Student: What is the target, and where does the binder sit on it?

Tutor: It is a PAAR domain-containing protein from Burkholderiaceae, possibly just one domain of it. The binder, a nanobody, is modelled against loops that mix hydrophobic side chains, charged groups and accessible backbone.

Student: Here is the target sequence: MKSPIRKGDKLQHGGEVSSGSPWTEFLSKPLARKGDDAICDLHGPTVIDEGADHFADRDNKPFALDGHRCACGCQLISSLQNVHIE

And here is the starting nanobody: EVQLVESGGRLVRTGGSLRLSCAASGFTSSIQTMGWFRQAPGKEREVVAAINLELGIRWHADSVKGRFTISRDNAKNTVYLQMNSLKPEDTAVYYCAASRRRRGGNEFQMYWGQGTQVTVSS

Modelled complex:
Amino acid sequence: MKSPIRKGDKLQHGGEVSSGSPWTEFLSKPLARKGDDAICDLHGPTVIDEGADHFADRDNKPFALDGHRCACGCQLISSLQNVHIE
Amino acid sequence: EVQLVESGGRLVRTGGSLRLSCAASGFTSSIQTMGWFRQAPGKEREVVAAINLELGIRWHADSVKGRFTISRDNAKNTVYLQMNSLKPEDTAVYYCAASRRRRGGNEFQMYWGQGTQVTVSS
């Protein structure tokens, strides 16, 4: 499974994830989910439009992973390497 | 509050293996993340491995990838660091750490153990 996306992680053409889980964090940053906000340097405000199958937050929003896309089409880039998810 | 007690640090030869343990006690039900940090003499403390206890997300630093493995035992509120293929540059004091999210905020409370010495001889 690919690495999770957190608030502050980058988009492929610049920008960053601007919101995240009100509950769930890893290494002191909230995890991002499908539906969380992002700012794309090319396309302006957007939202995360993909999420992991069977890996969801407490409100059933799927967690976003490295390579998942925003509604604007740009991919998310995880700042985490060497992650294993059970 | 939360108390963390590390154990298992000792002298081992290069290429050897060692397992560190960290027992958490107190109000542990609110802890989301636990991890291992290390500090070698004259160096800054660095994070080595971490685990999110709710989701099972495990992470390892590049310097230890493939050699160290973080794991846990929820029945005992204990996390482990299995260290294989040890090198002299792994010599450090190893600290267990835990974090929880502060109520109503974006800040996190960190808890630290007192550390356990690992020494890897050539």
């Amino acid at each position: 499974m690919k690495s999770p996306i957190r608030k502050g992680d980058k988009l492929q053409h610049g920008g960053e994830v601007s919101s995240g889980s009100p509950w769930t964090e890893f290494l002191s940053k909230p995890l991002a989910r499908k539906g969380d906000d992002a700012i794309c340097d090319l396309h302006g405000p957007t939202v995360i439009d993909e999420g992991a199958d069977h890996f969801a937050d407490r409100d059933n929003k799927p967690f976003a992973l490295d390579g998942h896309r925003c509604a604007c089409g740009c991919q998310l880039i995880s700042s985490l390497q060497n992650v294993h998810i059970e | 509050e939360v108390q963390l007690v590390e154990s298992g640090g000792r002298l081992v030869r290069t290429g050897g293996s060692l397992r560190l343990s960290c027992a958490a006690s107190g109000f542990t039900s609110s802890i989301q993340t636990m991890g291992w940090f290390r500090q070698a003499p004259g160096k800054e403390r660095e994070v080595v491995a971490a685990i999110n206890l709710e989701l099972g997300i495990r992470w390892h630093a590049d310097s230890v990838k493939g050699r160290f493995t973080i794991s846990r035992d929820n029945a005992k509120n204990t996390v482990y660091l299995q260290m294989n293929s040890l090198k002299p540059e792994d010599t450090a004091v190893y600290y267990c750490a835990a974090s929880r999210r502060r109520r109503g905020g974006n800040e996190f409370q960190m808890y630290w153990g007192q550390g356990t010495q690992v020494t890897v001889s050539s």

How should I read the comparisons?

Tutor: Every structure and outcome here, and so everything said about binding, is computed rather than measured. Each design is compared with the parent, meaning the best design so far. Residues are numbered sequentially along each chain, without an antibody numbering scheme.

Student: What does L55D, in the nanobody's CDR2, do?

Tutor: It is predicted to be severely damaging. The leucine rests against the target's T24, F55 and F63, whereas the aspartate design cannot be placed reliably. A charged carboxylate is probably costly to bury against those aromatic rings.

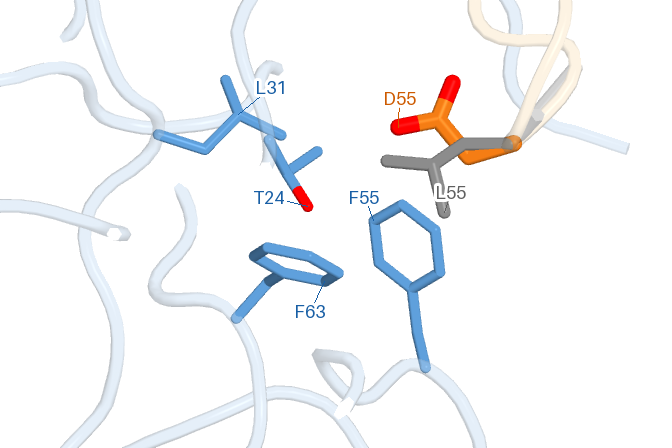
L55D laid onto the parent's pose, with the old side chain gray, the new one orange, and target T24, L31, F55 and F63 blue. These views use one predicted model apiece and draw its polar contacts as dashes; the discussion ignores those that don't recur across predictions.

Student: And F108L, in CDR3?

Tutor: That mutation is predicted to be tolerated, with no gain, so the parent stays. Leucine lies against target E25 and S28 just as phenylalanine does, suggesting the ring is dispensable here. Elsewhere, binder W59 picks up target L80, and binder R101 meets target W23.

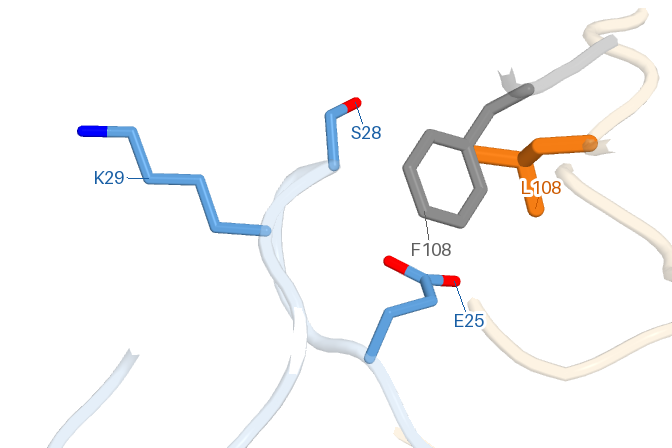
F108L with target E25, S28 and K29.

Student: How about N52Y, in CDR2?

Tutor: It comes out far behind in the prediction. The asparagine hydrogen-bonds to the backbone of target E25 and sits against target F26. With tyrosine, no dependable arrangement emerges, perhaps because its long ring cannot fit so near the backbone while preserving that bond.

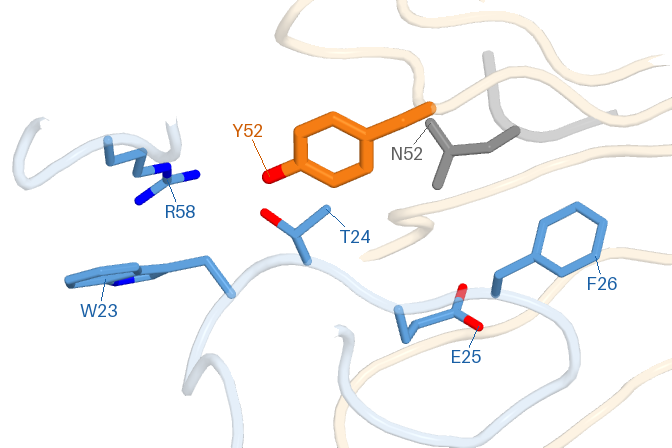
N52Y with target W23, T24, E25, F26 and R58.

Student: What if it is N52F instead?

Tutor: This is predicted to be damaging too, though less heavily. Phenylalanine has no side-chain group to replace the hydrogen bond to target E25, which may be why the binder's placement becomes uncertain. The contacts don't explain why tyrosine fares worse.

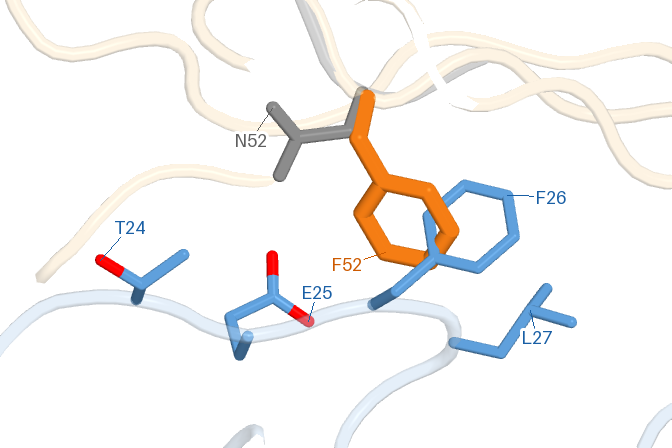
N52F laid onto the parent's pose, beside target T24, E25, F26 and L27.

Student: What happens with S99Y, in CDR3?

Tutor: The design comes out level in the prediction and is not kept. Serine only grazes target E25, and tyrosine merely brushes target E25, L27 and S28, while binder W59 gains contact with target L80. There seems to be room for the ring, but little for it to grip.

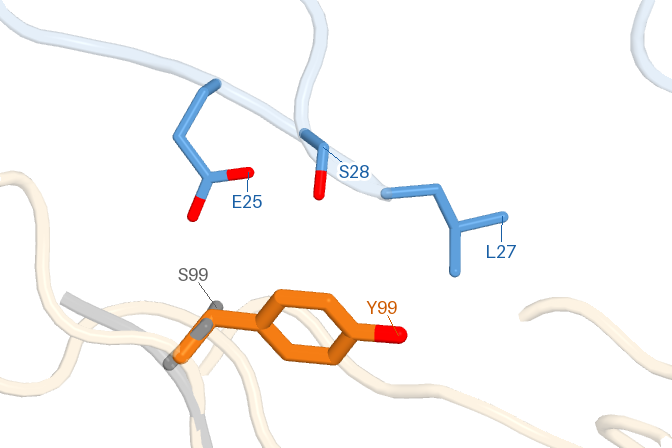
S99Y with target E25, L27 and S28.

Student: And S99G at the same position?

Tutor: It comes out behind in the prediction, with no trustworthy model of the complex. Serine's faint contact with target E25 hardly accounts for that. One possibility is that glycine makes CDR3 too flexible, whereas serine and tyrosine both restrain its backbone.

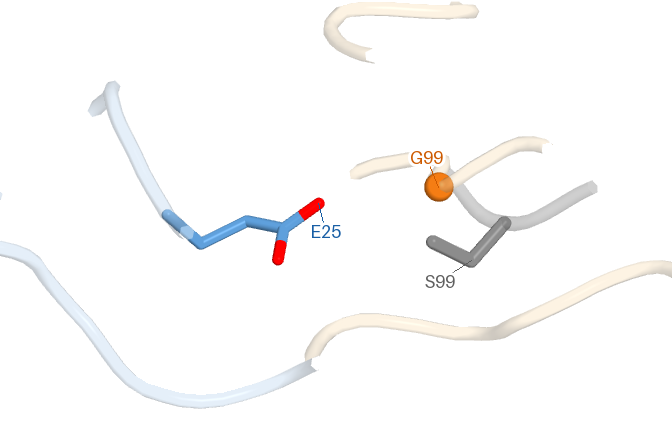
S99G with target E25.

Student: Back in CDR2, what about L55H?

Tutor: Histidine is predicted to be highly damaging. Leucine's contacts with target T24, F55 and F63 give way to an unresolved placement. Histidine is mostly uncharged but still polar, so together with aspartate it suggests that this patch needs a hydrophobic partner.

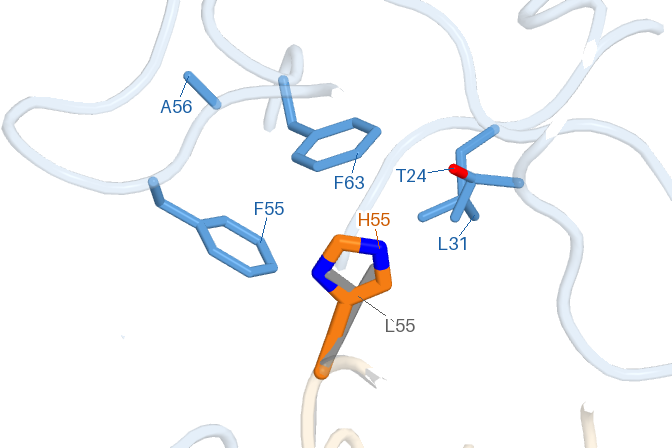
L55H laid onto the parent's pose, near target T24, L31, F55 and F63.

Student: How does R58S in the binder's CDR2 fare?

Tutor: It is predicted to be tolerated, leaving the parent in place. Arginine lies against target E86 and forms a salt bridge with it, while its backbone hydrogen-bonds to that of target H84. Serine keeps only the backbone bond, and binder G56 gains another with the backbone of target E86. The salt bridge therefore looks replaceable.

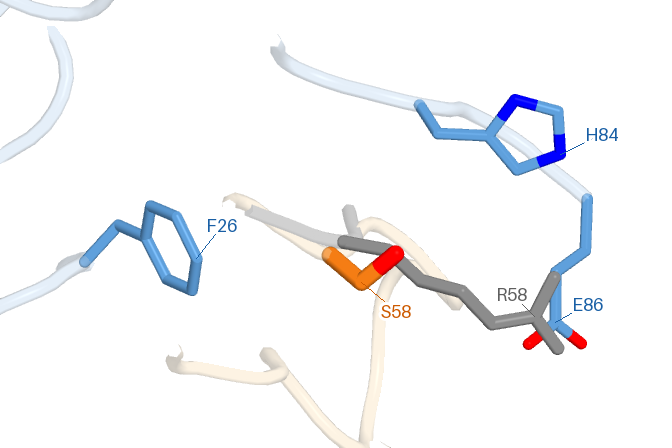
Binder R58S with target F26, H84 and E86.

Student: What about its neighbour, with I57F?

Tutor: That design comes out behind in the prediction. Isoleucine nestles among target F26, F55 and I85, but the phenylalanine version finds no convincing fit. Both side chains are hydrophobic, so the likelier trouble is the size and rigidity of the ring.

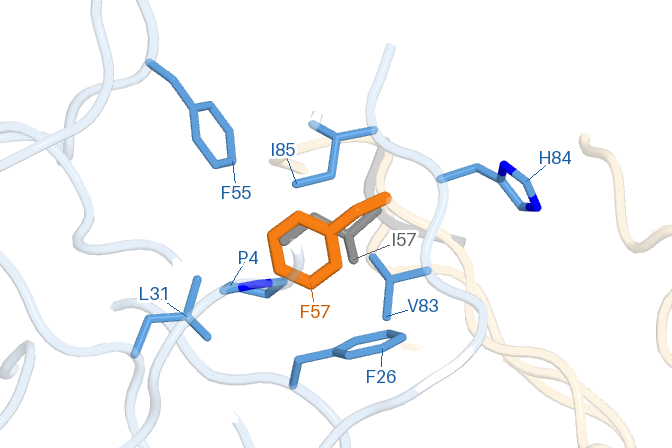
I57F laid onto the parent's pose, among target residues including F26, F55, V83 and I85.

Student: What does T33M do in CDR1?

Tutor: It is predicted to be damaging. Threonine hydrogen-bonds to target E25, and with methionine the binder's position is in doubt. Methionine is longer and has no hydroxyl, so the lost bond, crowding or both could be responsible.

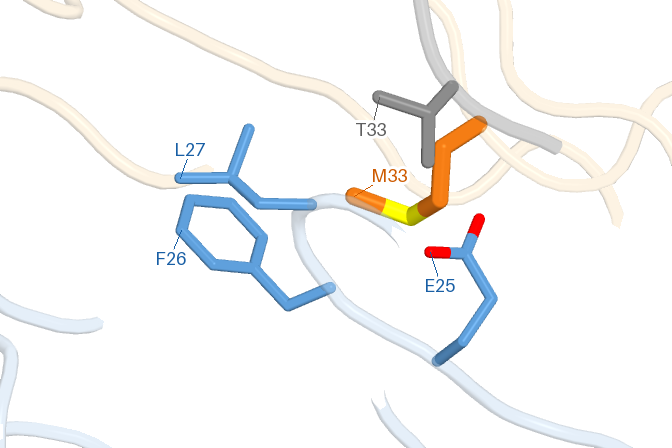
T33M with target E25, F26 and L27.

Student: And R58G in the binder?

Tutor: Glycine comes out far behind in the prediction. The parent's backbone bond to target H84 and salt bridge to target E86 give way to an unreliable model. Since serine also lacks the salt bridge and is tolerated, charge is an unlikely explanation. More plausibly, glycine loosens the stretch of backbone that pairs with the target.

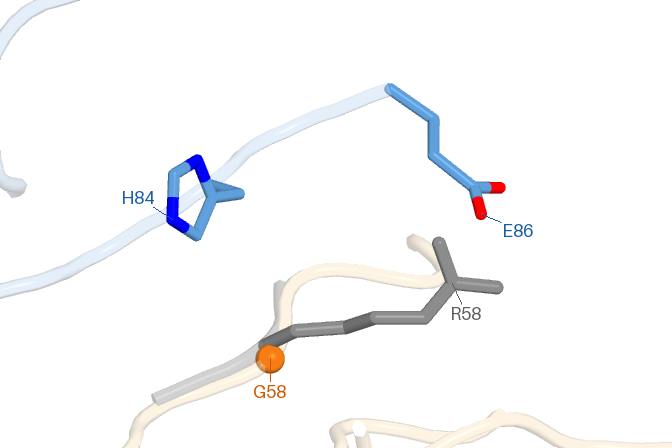
Binder R58G laid onto the parent's pose, beside target H84 and E86.

Student: How does I57L compare?

Tutor: It is predicted to be advantageous, and this design becomes the parent. Leucine keeps target F55 and reaches V83, giving up F26 and I85. Binder T33 now leans on target L27, binder I51 meets target E86, and binder G56 pairs with the backbone of that same glutamate. Moving the branch point without adding bulk may let CDR2 settle more comfortably.

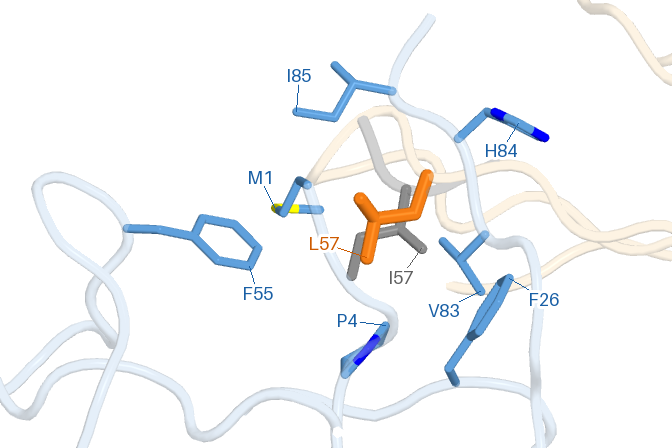
I57L among target residues including F26, F55, V83 and I85.

Student: What does S99Y do on this new parent?

Tutor: Again it is predicted to be tolerated, and it is not carried forward. Here serine hydrogen-bonds to target E25 and touches S28, and tyrosine retains only the latter contact. Binder L57 adds target F26 and I85, and the backbone of binder H60 bonds to target N82. However, binder Q32 loses target T24 and binder T33 loses target L27, so the changes may cancel.

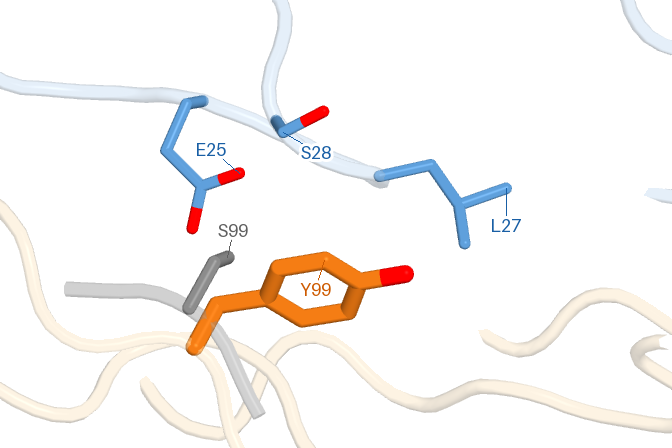
S99Y on the I57L parent, with target E25, L27 and S28.

Student: And L55S?

Tutor: Serine comes out behind in the prediction. It makes no lasting contact where leucine covers target T24, F55 and F63, and the nanobody shifts. Among other changes, binder F37 gains target L27 while binder I51 loses target E86. As with aspartate and histidine, a polar side chain seems unable to anchor this patch.

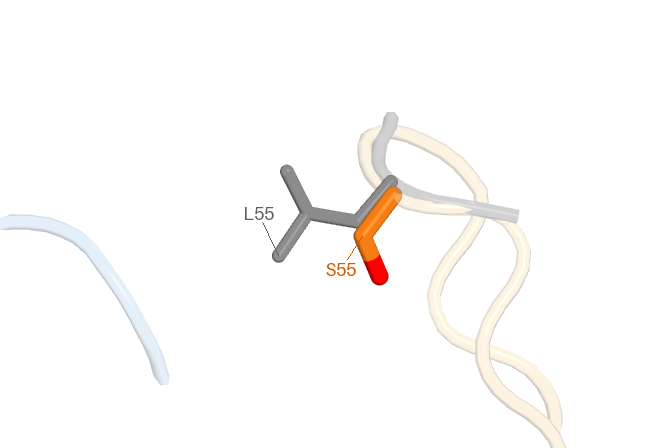
L55S, with the parent laid onto the new pose and no target residue close enough to be drawn.

Student: What about N52H?

Tutor: This one comes out ahead in the prediction and joins I57L in the parent. Like asparagine, histidine hydrogen-bonds to the backbone of target E25 and rests against F26. Its compact ring carries a nitrogen donor, which may be what sets it apart from phenylalanine and tyrosine. Binder R58 regains its salt bridge to target E86, while binder I51 leaves that residue and binder Q32 and L55 lose target T24. These contacts don't clearly explain the advantage over asparagine.

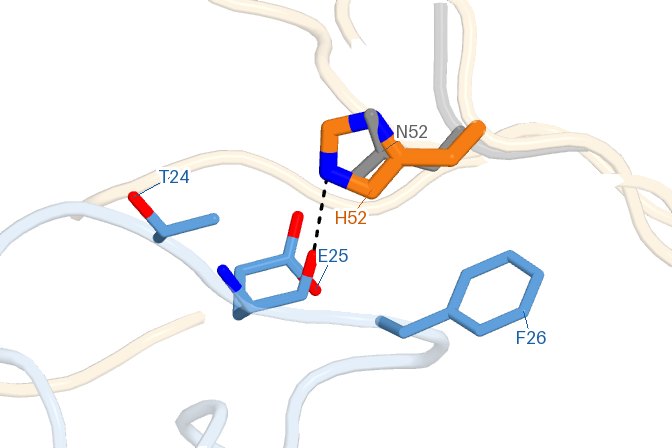
N52H with target T24, E25 and F26.

Student: And R58I in the binder?

Tutor: It is predicted to be advantageous, and it is kept. Isoleucine preserves the backbone bond to target H84 and the contact with E86, and now lies against H84 as well. The salt bridge to target E86 passes to R72 in the binder's framework. A beta-branched residue favors an extended backbone, so it may steady the pairing that serine and arginine permit and glycine seems to loosen.

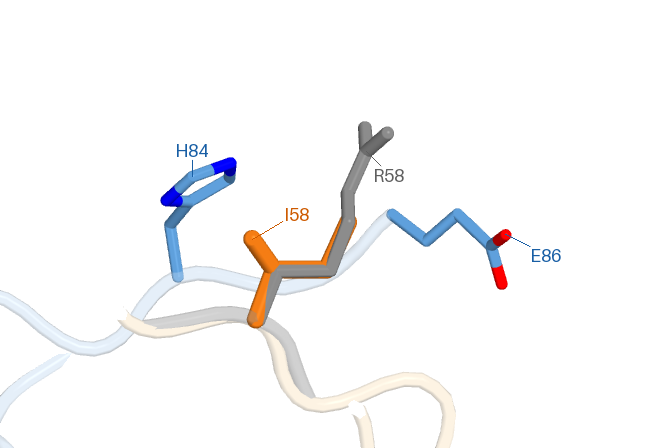
Binder R58I with target H84 and E86.

Student: Which design is best overall?

Tutor: The one carrying I57L, N52H and R58I. It comes out far ahead of the start in the prediction, and its interface is modelled with confidence.

Its sequence is: EVQLVESGGRLVRTGGSLRLSCAASGFTSSIQTMGWFRQAPGKEREVVAAIHLELGLIWHADSVKGRFTISRDNAKNTVYLQMNSLKPEDTAVYYCAASRRRRGGNEFQMYWGQGTQVTVSS

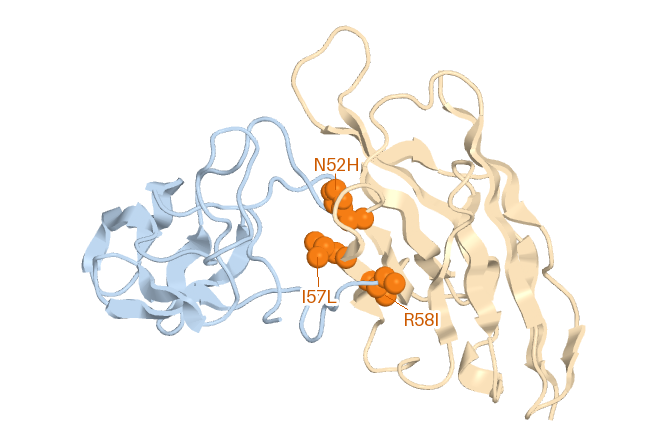
The whole final complex, with the target pale blue, the binder pale orange, and the side chains that differ from the start as orange spheres.

Student: So what does this target want from a binder?

Tutor: The predictions favor a CDR2 that combines hydrophobic fit with backbone pairing. Binder L55 and L57 cover target F55, with L57 also reaching target F26 and V83. Binder G56 and I58 pair with the backbones of target E86 and H84, and position 58 needs no charge. Binder position 52 favors a compact hydrogen-bond donor for the backbone of target E25, with histidine best among those compared, and position 33 favors threonine over methionine beside that glutamate.

Binder Q32, E54, W59 and R101 also make modelled contacts, though no mutation tests them. CDR3 looks more forgiving, accepting leucine at 108 and tyrosine at 99 without benefit. In the binder, the predictions argue against polar or charged residues at 55, six-membered aromatic rings at 52, phenylalanine at 57, and glycine at 58 or 99.